The starting design was a 69-residue helical minibinder against a polyketide cyclase from Gammaproteobacteria. All structures and outcomes here were computed, and no affinity was measured.

Target: MSNNESLGIIKQLDGQYVATLEREIEHKVENVWSMLVDSSHLLEWLAPGTIELRVGGSAKLDFVDSGIIIDSKVSAFEEEKILEYSWSGPGEPERPVRWELQSEGGATRLTLRLTCPINEDIARSCAGWEAHLMMLLAAIEGVPIKFPFERFQETREVYKDMILE

Starting design: MKEEIEELMDELDDEARKPAEFLLELIDEDEEKGRISESPAHNVFYKGPDSGFAEYFKDNEELLKLIRR

In silico complex, binder last:
């Protein structure tokens, strides 16, 4: 409950940003997993697309309105535990997005790890992922919501302060 | 692109206006930080899932065409 309201953390490691966002979700691990891998659920909170569930499998997402295309490969996979692929399209820098799920007595701890180059706007990325995690939490309850624009603006300012030393 | 977006502001519906103003702020910030690319979508949406706020522009095709360039 309180973990779902906590913002993540940002660190700098080896010339990259590494951010970690967490959620405690009151749903079984297999239900949370389906939100991450099933095309029918992905479109409810993230984007239309498909993910081939194996290392080397295709990861393709299409954010129709913005024209942003994710077209990369799955770099890590363990059924109901780990999914990692790059948040990038052709010719773009690698931006690993790693999902980790842990079953906790009928609930699920979700960890999202983001890695990107030091010259990119990690605060904007973190705020965007926070917004989409809110959409995931609504969708898994059966009541999908629109991208929470005002919350995105608020959380982006907080993440910007985290980058300032 | 910034000037082109500014010319569209009066044509936007009420729900798109504040997101569009924010888009202009992001463009300014990216220019200040030297994060300019050939496509505003790469600058503003940064390939994070924050591109989801573009759904507020879905009824504003002229703006979407600029963003998708």

The binder's second and fourth helices covered an aromatic patch formed by target F147, F149 and F152, with P49 nestled against target G128, W129 and H132. Binder E29 and D30 paired with the target's basic residues around R124, while the third and fifth helices lay along target V64 to I68.

## Variant 1

The first changes were R35->V/G52->I/E55->I. R35 had formed a salt bridge with target D121, G52 had grazed target H132 and F147, and E55 had hydrogen-bonded to the target F147 backbone. The variant scored far below the start. The model could not place it reliably; lost polar contacts or crowding at position 52 could have been responsible.

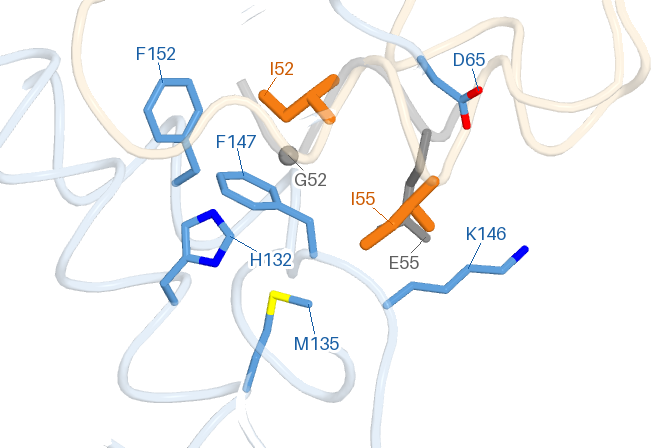
E55->I/G52->I near target H132, K146 and F147, with old side chains gray, new ones orange and target residues blue. Here and below, any dashes link polar atoms that lie close in one sampled model; the text follows the consensus of the predictions, so the two can differ.

## Variant 2

F45->R/Y56->L/I67->F replaced residues resting on the target: F45 on S66 and I68, Y56 on K146, F147 and F149, and I67 on S66. Predicted affinity decreased. R45 and F67 hardly reached the target, and L56 kept only target F149. Losing the aromatic packing and tyrosine's hydrogen bond to the target F147 backbone probably contributed.

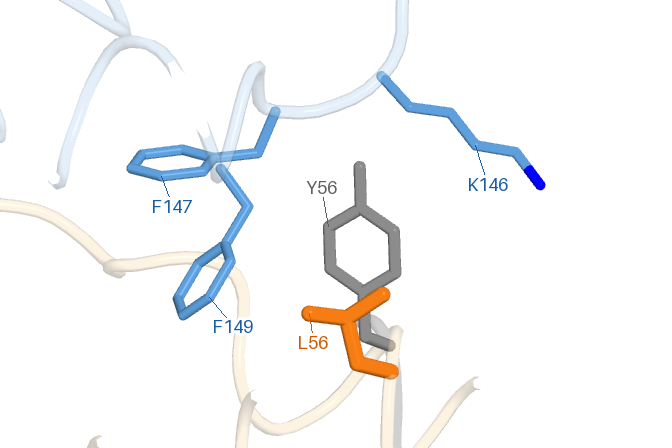
Y56->L beside target K146, F147 and F149.

## Variant 3

F45->E/I67->M changed two residues that lay against target S66, with F45 also covering target I68. It ranked far lower and had no dependable binding mode. A carboxylate was probably a poor substitute for a ring beside isoleucine, though M67 could have shared the blame.

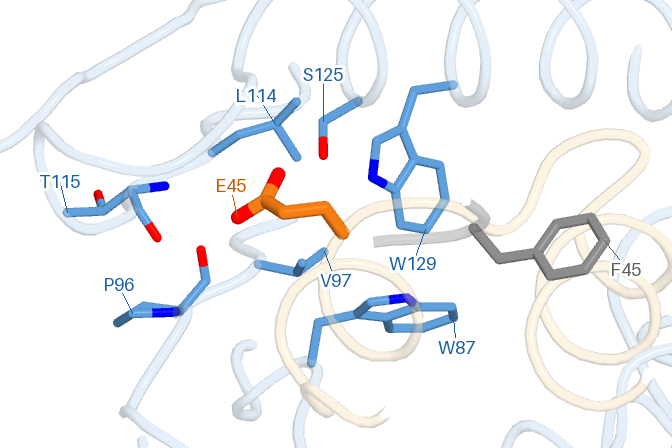
F45->E overlaid on the earlier pose, with target W87, S125 and W129.

## Variant 4

In F53->D/E55->R, the old phenylalanine had touched target F147, F149 and F152, and the glutamate had lain against target K146. By the model, this variant was much less likely to bind. Its position was unresolved. Burying an acid among aromatic rings and bringing arginine near lysine were both plausible costs.

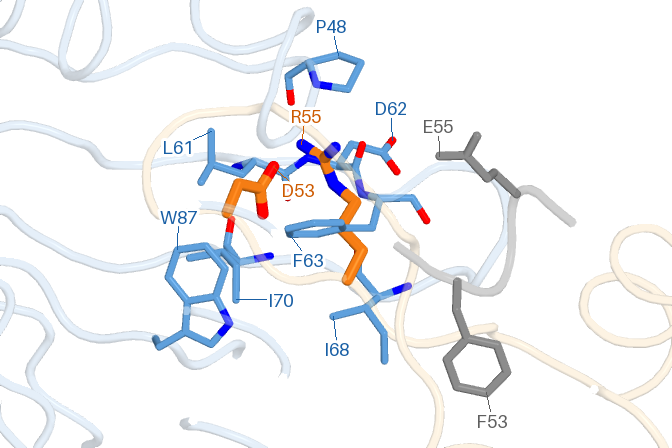
F53->D/E55->R overlaid on the earlier pose, with target F63, I68 and W87.

## Variant 5

L26->F/L64->N altered the leucines touching target R124 and D65, respectively. The pair was expected to hurt. F26 additionally reached target F152 and R156, and N64 hydrogen-bonded to the target D65 backbone. However, P49 slipped from target H132 and I67 from target S66, suggesting that the local gains disturbed the fit elsewhere.

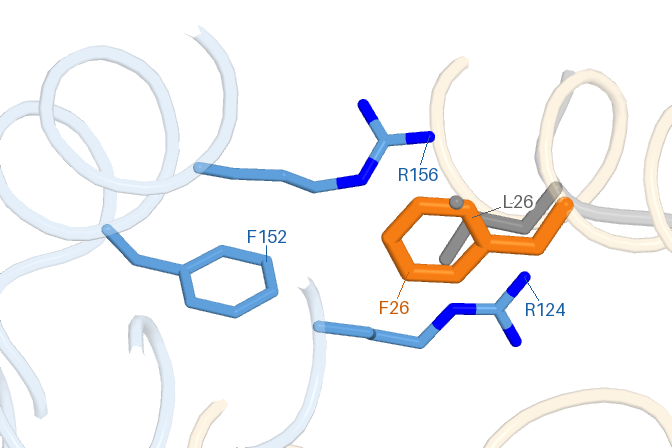
L26->F beside target R124, F152 and R156.

## Variant 6

Next came E29->K/G52->N/I67->L. E29 had formed salt bridges with target R124, R156 and K160, G52 had sat near target H132, and I67 had touched target S66. The result ranked far below the start, and the model settled on no convincing complex. Reversing the charge facing that basic cluster was the likeliest cause, though it was not tested alone.

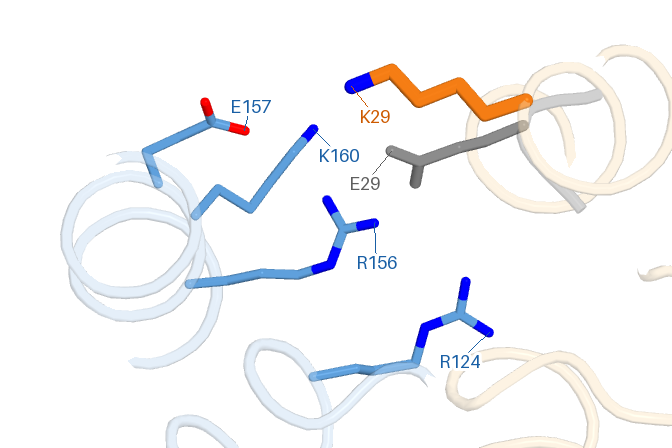
E29->K overlaid on the earlier pose, with target R124, R156 and K160.

## Variant 7

F22->Y/L26->D/S51->N changed a ring lying across target F149, F152, Q153 and R156, the leucine on target R124, and a serine skimming target F63, S66 and I68. It scored below the start. Y22 hydrogen-bonded to target R156, D26 paired with target R124 and R156, and N51 hydrogen-bonded to target S66. E29 lost its bridge to target R156, so D26 may have merely competed with it.

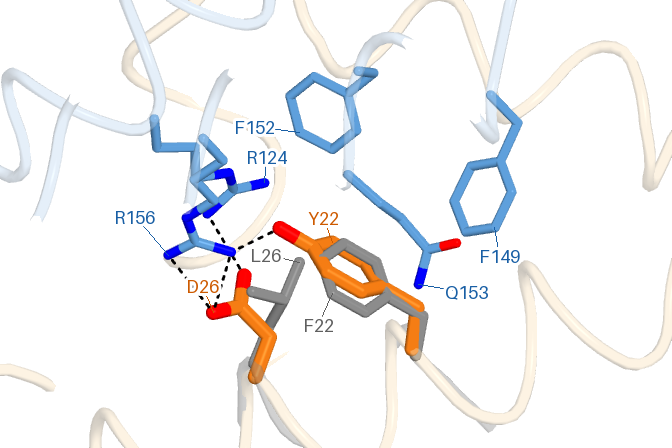
F22->Y/L26->D with target R124, F149, F152 and R156.

## Variant 8

Before E15->D/L26->W/F53->Y, E15 had paired with target K146, L26 had touched target R124, and F53 had sat in the aromatic patch. Predicted affinity fell. D15 lost the salt bridge, probably because it was too short. W26 shifted to target F152 and R156, while Y53 kept target F147 and F149.

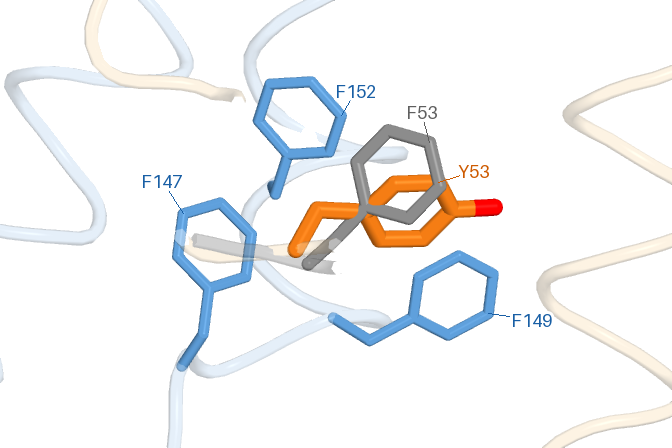
F53->Y among target F147, F149 and F152.

## Variant 9

I67->Q/R68->K changed the fifth helix, where I67 had touched target S66 and R68 had hydrogen-bonded to the backbone of target V64 and D65. This ranked far lower. Q67 made backbone hydrogen bonds to target D65 and S66, but K68 only brushed target G67. Lysine apparently could not reproduce the grip of arginine's broad guanidinium group.

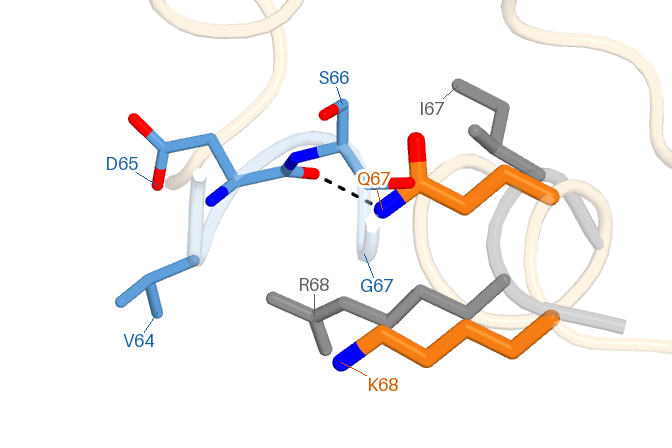
I67->Q/R68->K along target V64, D65, S66 and G67.

## Variant 10

F22->Y/G52->S changed the ring over target F149 and F152 and the glycine near target H132 and F147. It scored above the start and became the working design. Y22 hydrogen-bonded to target R156, while S52 hydrogen-bonded to target H132 and touched target F147. The hydroxyls plausibly added polar contacts with little extra bulk, though neither was tested separately.

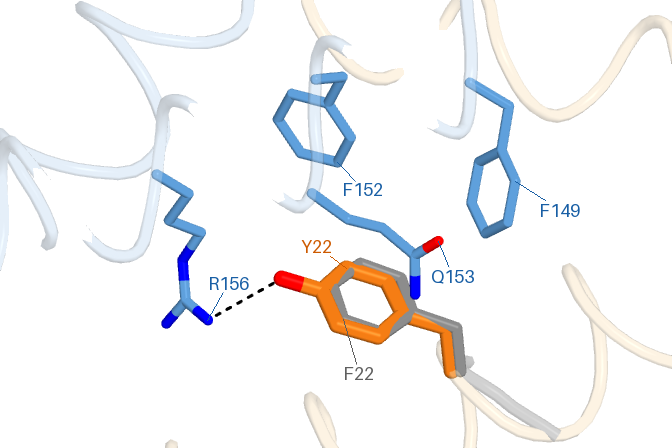
F22->Y with target F149, F152, Q153 and R156.

## Variant 11

D50->L/F53->H replaced an aspartate that touched target F152 and now bridged to target R124, along with the phenylalanine in the aromatic patch. The changes were expected to hurt. L50 gained target F147 but could form no salt bridge, and H53 kept target F147 and F149. Leucine may have suited the arginine poorly, or histidine may have been too polar for the patch.

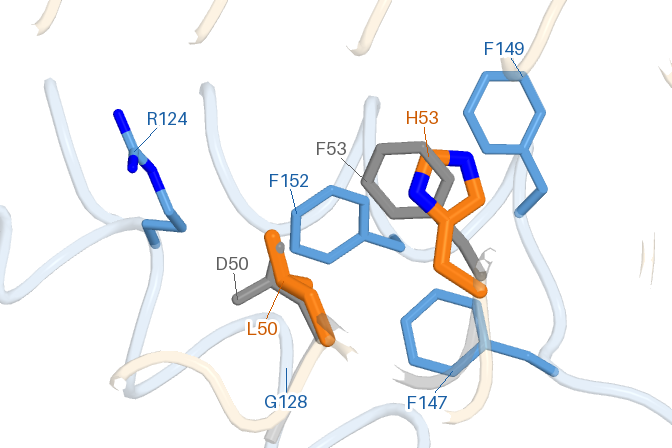
D50->L/F53->H with target R124, F147, F149 and F152.

## Variant 12

L26->M/Y46->S/D50->Q changed three residues touching target R124; Y46 had also hydrogen-bonded to the target D121 backbone. Predicted affinity increased, and this became the working design. M26 spanned target R124, F152 and R156, S46 made little contact, and Q50 stayed against target R124 and F152 without the salt bridge. Flexible methionine may have fitted where rings had not, but the credit could not be divided.

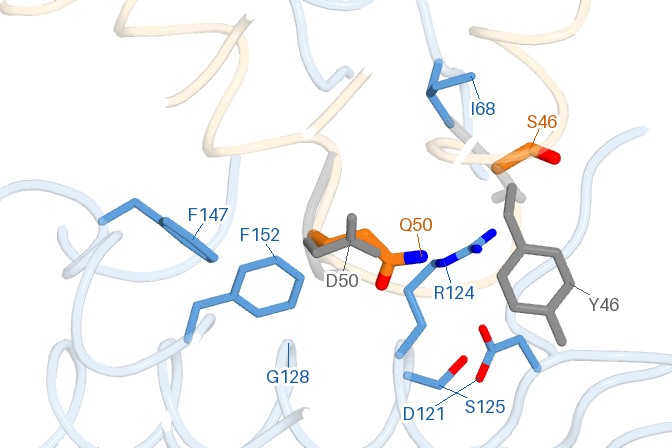
Y46->S/D50->Q with target I68, D121, R124 and F152.

## Variant 13

In P19->Y/R35->S/P49->L, P19 had touched target F149, R35 had bridged to target D121, and P49 had nestled among target W87, G128, W129 and H132. It scored far below the working design. Y19 kept target F149, but S35 lost contact and L49 left the pocket. Proline's compact ring probably both fitted that pocket and shaped the start of the fourth helix.

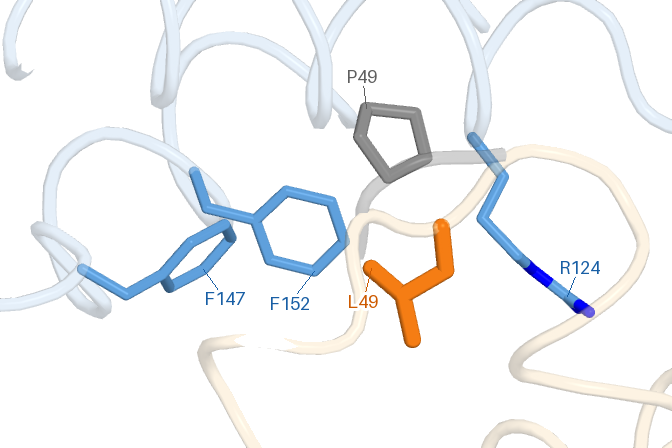
P49->L with the old binder overlaid on the new pose, near target R124, F147 and F152.

## Variant 14

K47->S/F53->M changed a loop lysine lying against target R95 and E120, and the phenylalanine in the aromatic patch. The model rated it more likely to bind, and it became the working design. S47 added a hydrogen bond to target S125, while M53 kept target F147 and F149. Removing a positive charge beside target R95 plausibly helped, and methionine kept position 53 nonpolar.

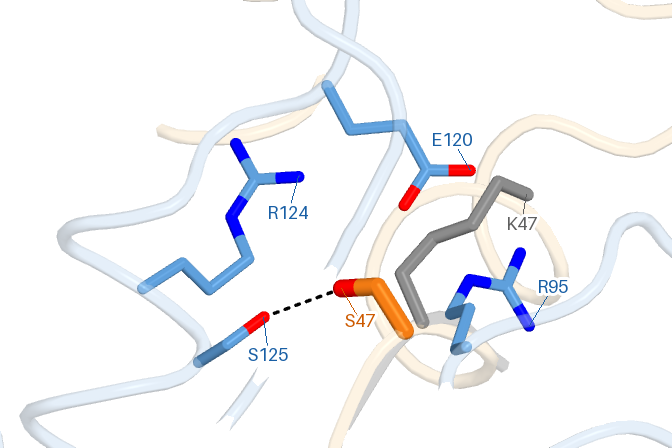
K47->S with target R95, E120, R124 and S125.

## Variant 15

K18->W/V44->Y/F45->W enlarged residues that had grazed target F149, touched target R124, and covered target S66 and I68, respectively. It ranked far lower. W18 lay against target F149, Y44 made a backbone hydrogen bond to target R124, and W45 kept only target I68. These modest shifts did not explain so large a drop.

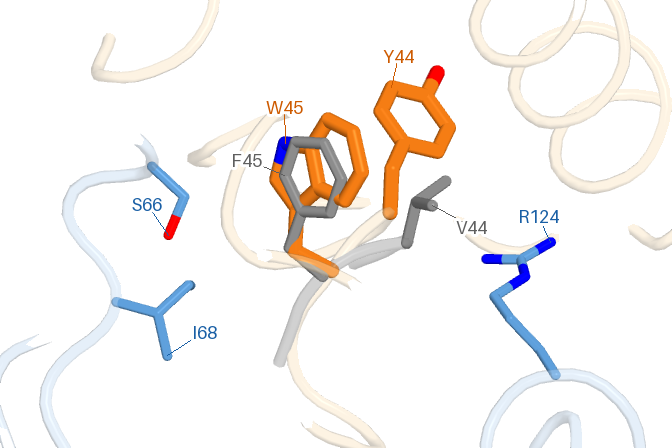
V44->Y/F45->W with target S66, I68 and R124.

## Variant 16

Before Q50->F/L64->K/R68->Y, Q50 had touched target R124 and F152, L64 had touched target D65, and R68 had held the target V64 and D65 backbone. Predicted affinity dropped sharply. F50 reached target F147, but K64 and Y68 largely let go, and R35 lost its bridge to target D121. As in variant 9, losing R68's hydrogen bonds was a likely cost.

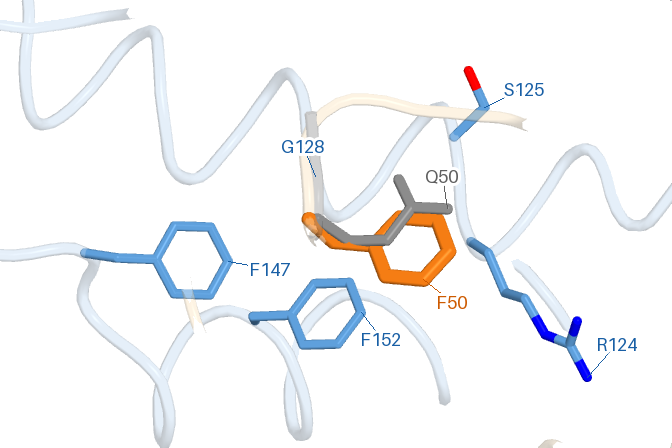
Q50->F with target R124, F147 and F152.

## Variant 17

E29->R/P49->K/Y56->F altered the acid paired with target R156 and K160, the proline in the pocket by target W129, and the tyrosine hydrogen-bonded to the target F147 backbone. It scored far below the working design, with no trustworthy placement. Charge repulsion, a lysine in an aromatic pocket and the missing hydroxyl could each have contributed.

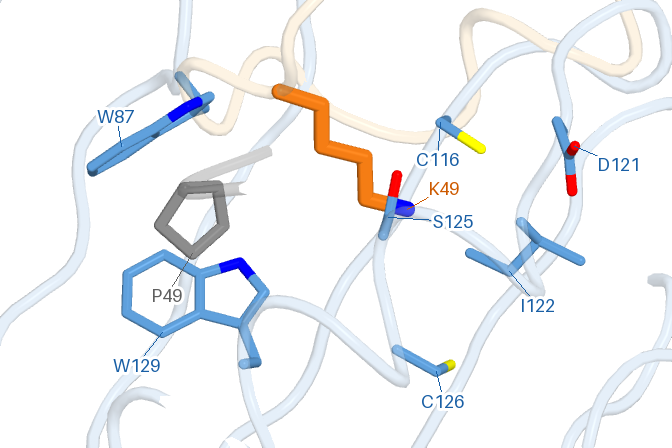
P49->K overlaid on the earlier pose, with target W87, S125 and W129.

## Variant 18

P19->V/S46->A/S52->G changed residues that had touched target F149, made a backbone hydrogen bond to target R95, and hydrogen-bonded to target H132, respectively. It ranked about level with the working design, which was kept. V19 and A46 preserved their contacts, while G52 lost the hydrogen bond, suggesting that the S52 hydroxyl was dispensable here.

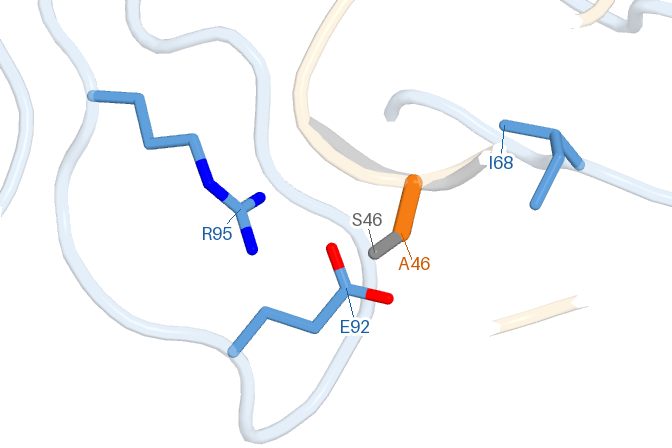
S46->A near target I68, E92 and R95.

## The resulting design

Variant 14 was the best overall, carrying F22->Y/L26->M/Y46->S/K47->S/D50->Q/G52->S/F53->M. It ranked far above the start, with a confidently predicted interface.

Final design: MKEEIEELMDELDDEARKPAEYLLEMIDEDEEKGRISESPAHNVFSSGPQSSMAEYFKDNEELLKLIRR

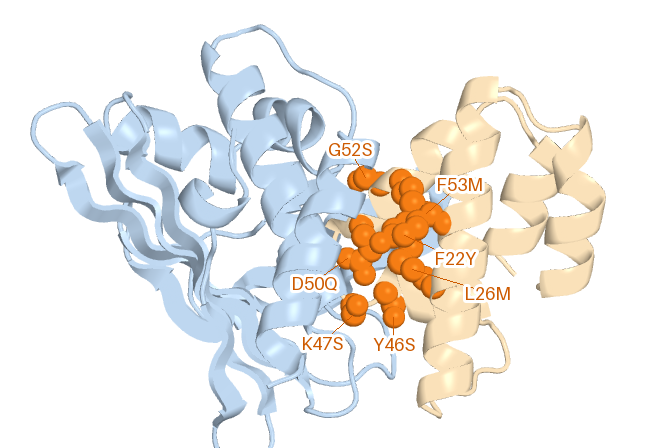
The final complex, with the target pale blue, the binder pale orange and side chains differing from the start as orange spheres.

## What the predictions favored

The predictions favored covering target F147, F149 and F152 with binder Y22, M26, M53 and Y56, the tyrosines also hydrogen-bonding to the target. They favored P49 in the pocket by target W129 and H132, F45 over target I68, and R68 holding the target V64 and D65 backbone. Around target R124, they favored glutamine at binder position 50 and a small, neutral residue at 47. Positions 46 and 52 suited small side chains, and 19 tolerated valine.

The favored charges complemented the target's: binder E15 faced K146, E29 faced R156 and K160, D30 faced R124, and R35 faced D121. Choices to avoid, by the model, were a positive charge at binder position 29, charge at 45 or 53, large rings at 26 or 50, and replacing P49, Y56 or R68. Every variant combined changes, so these preferences remained inferences.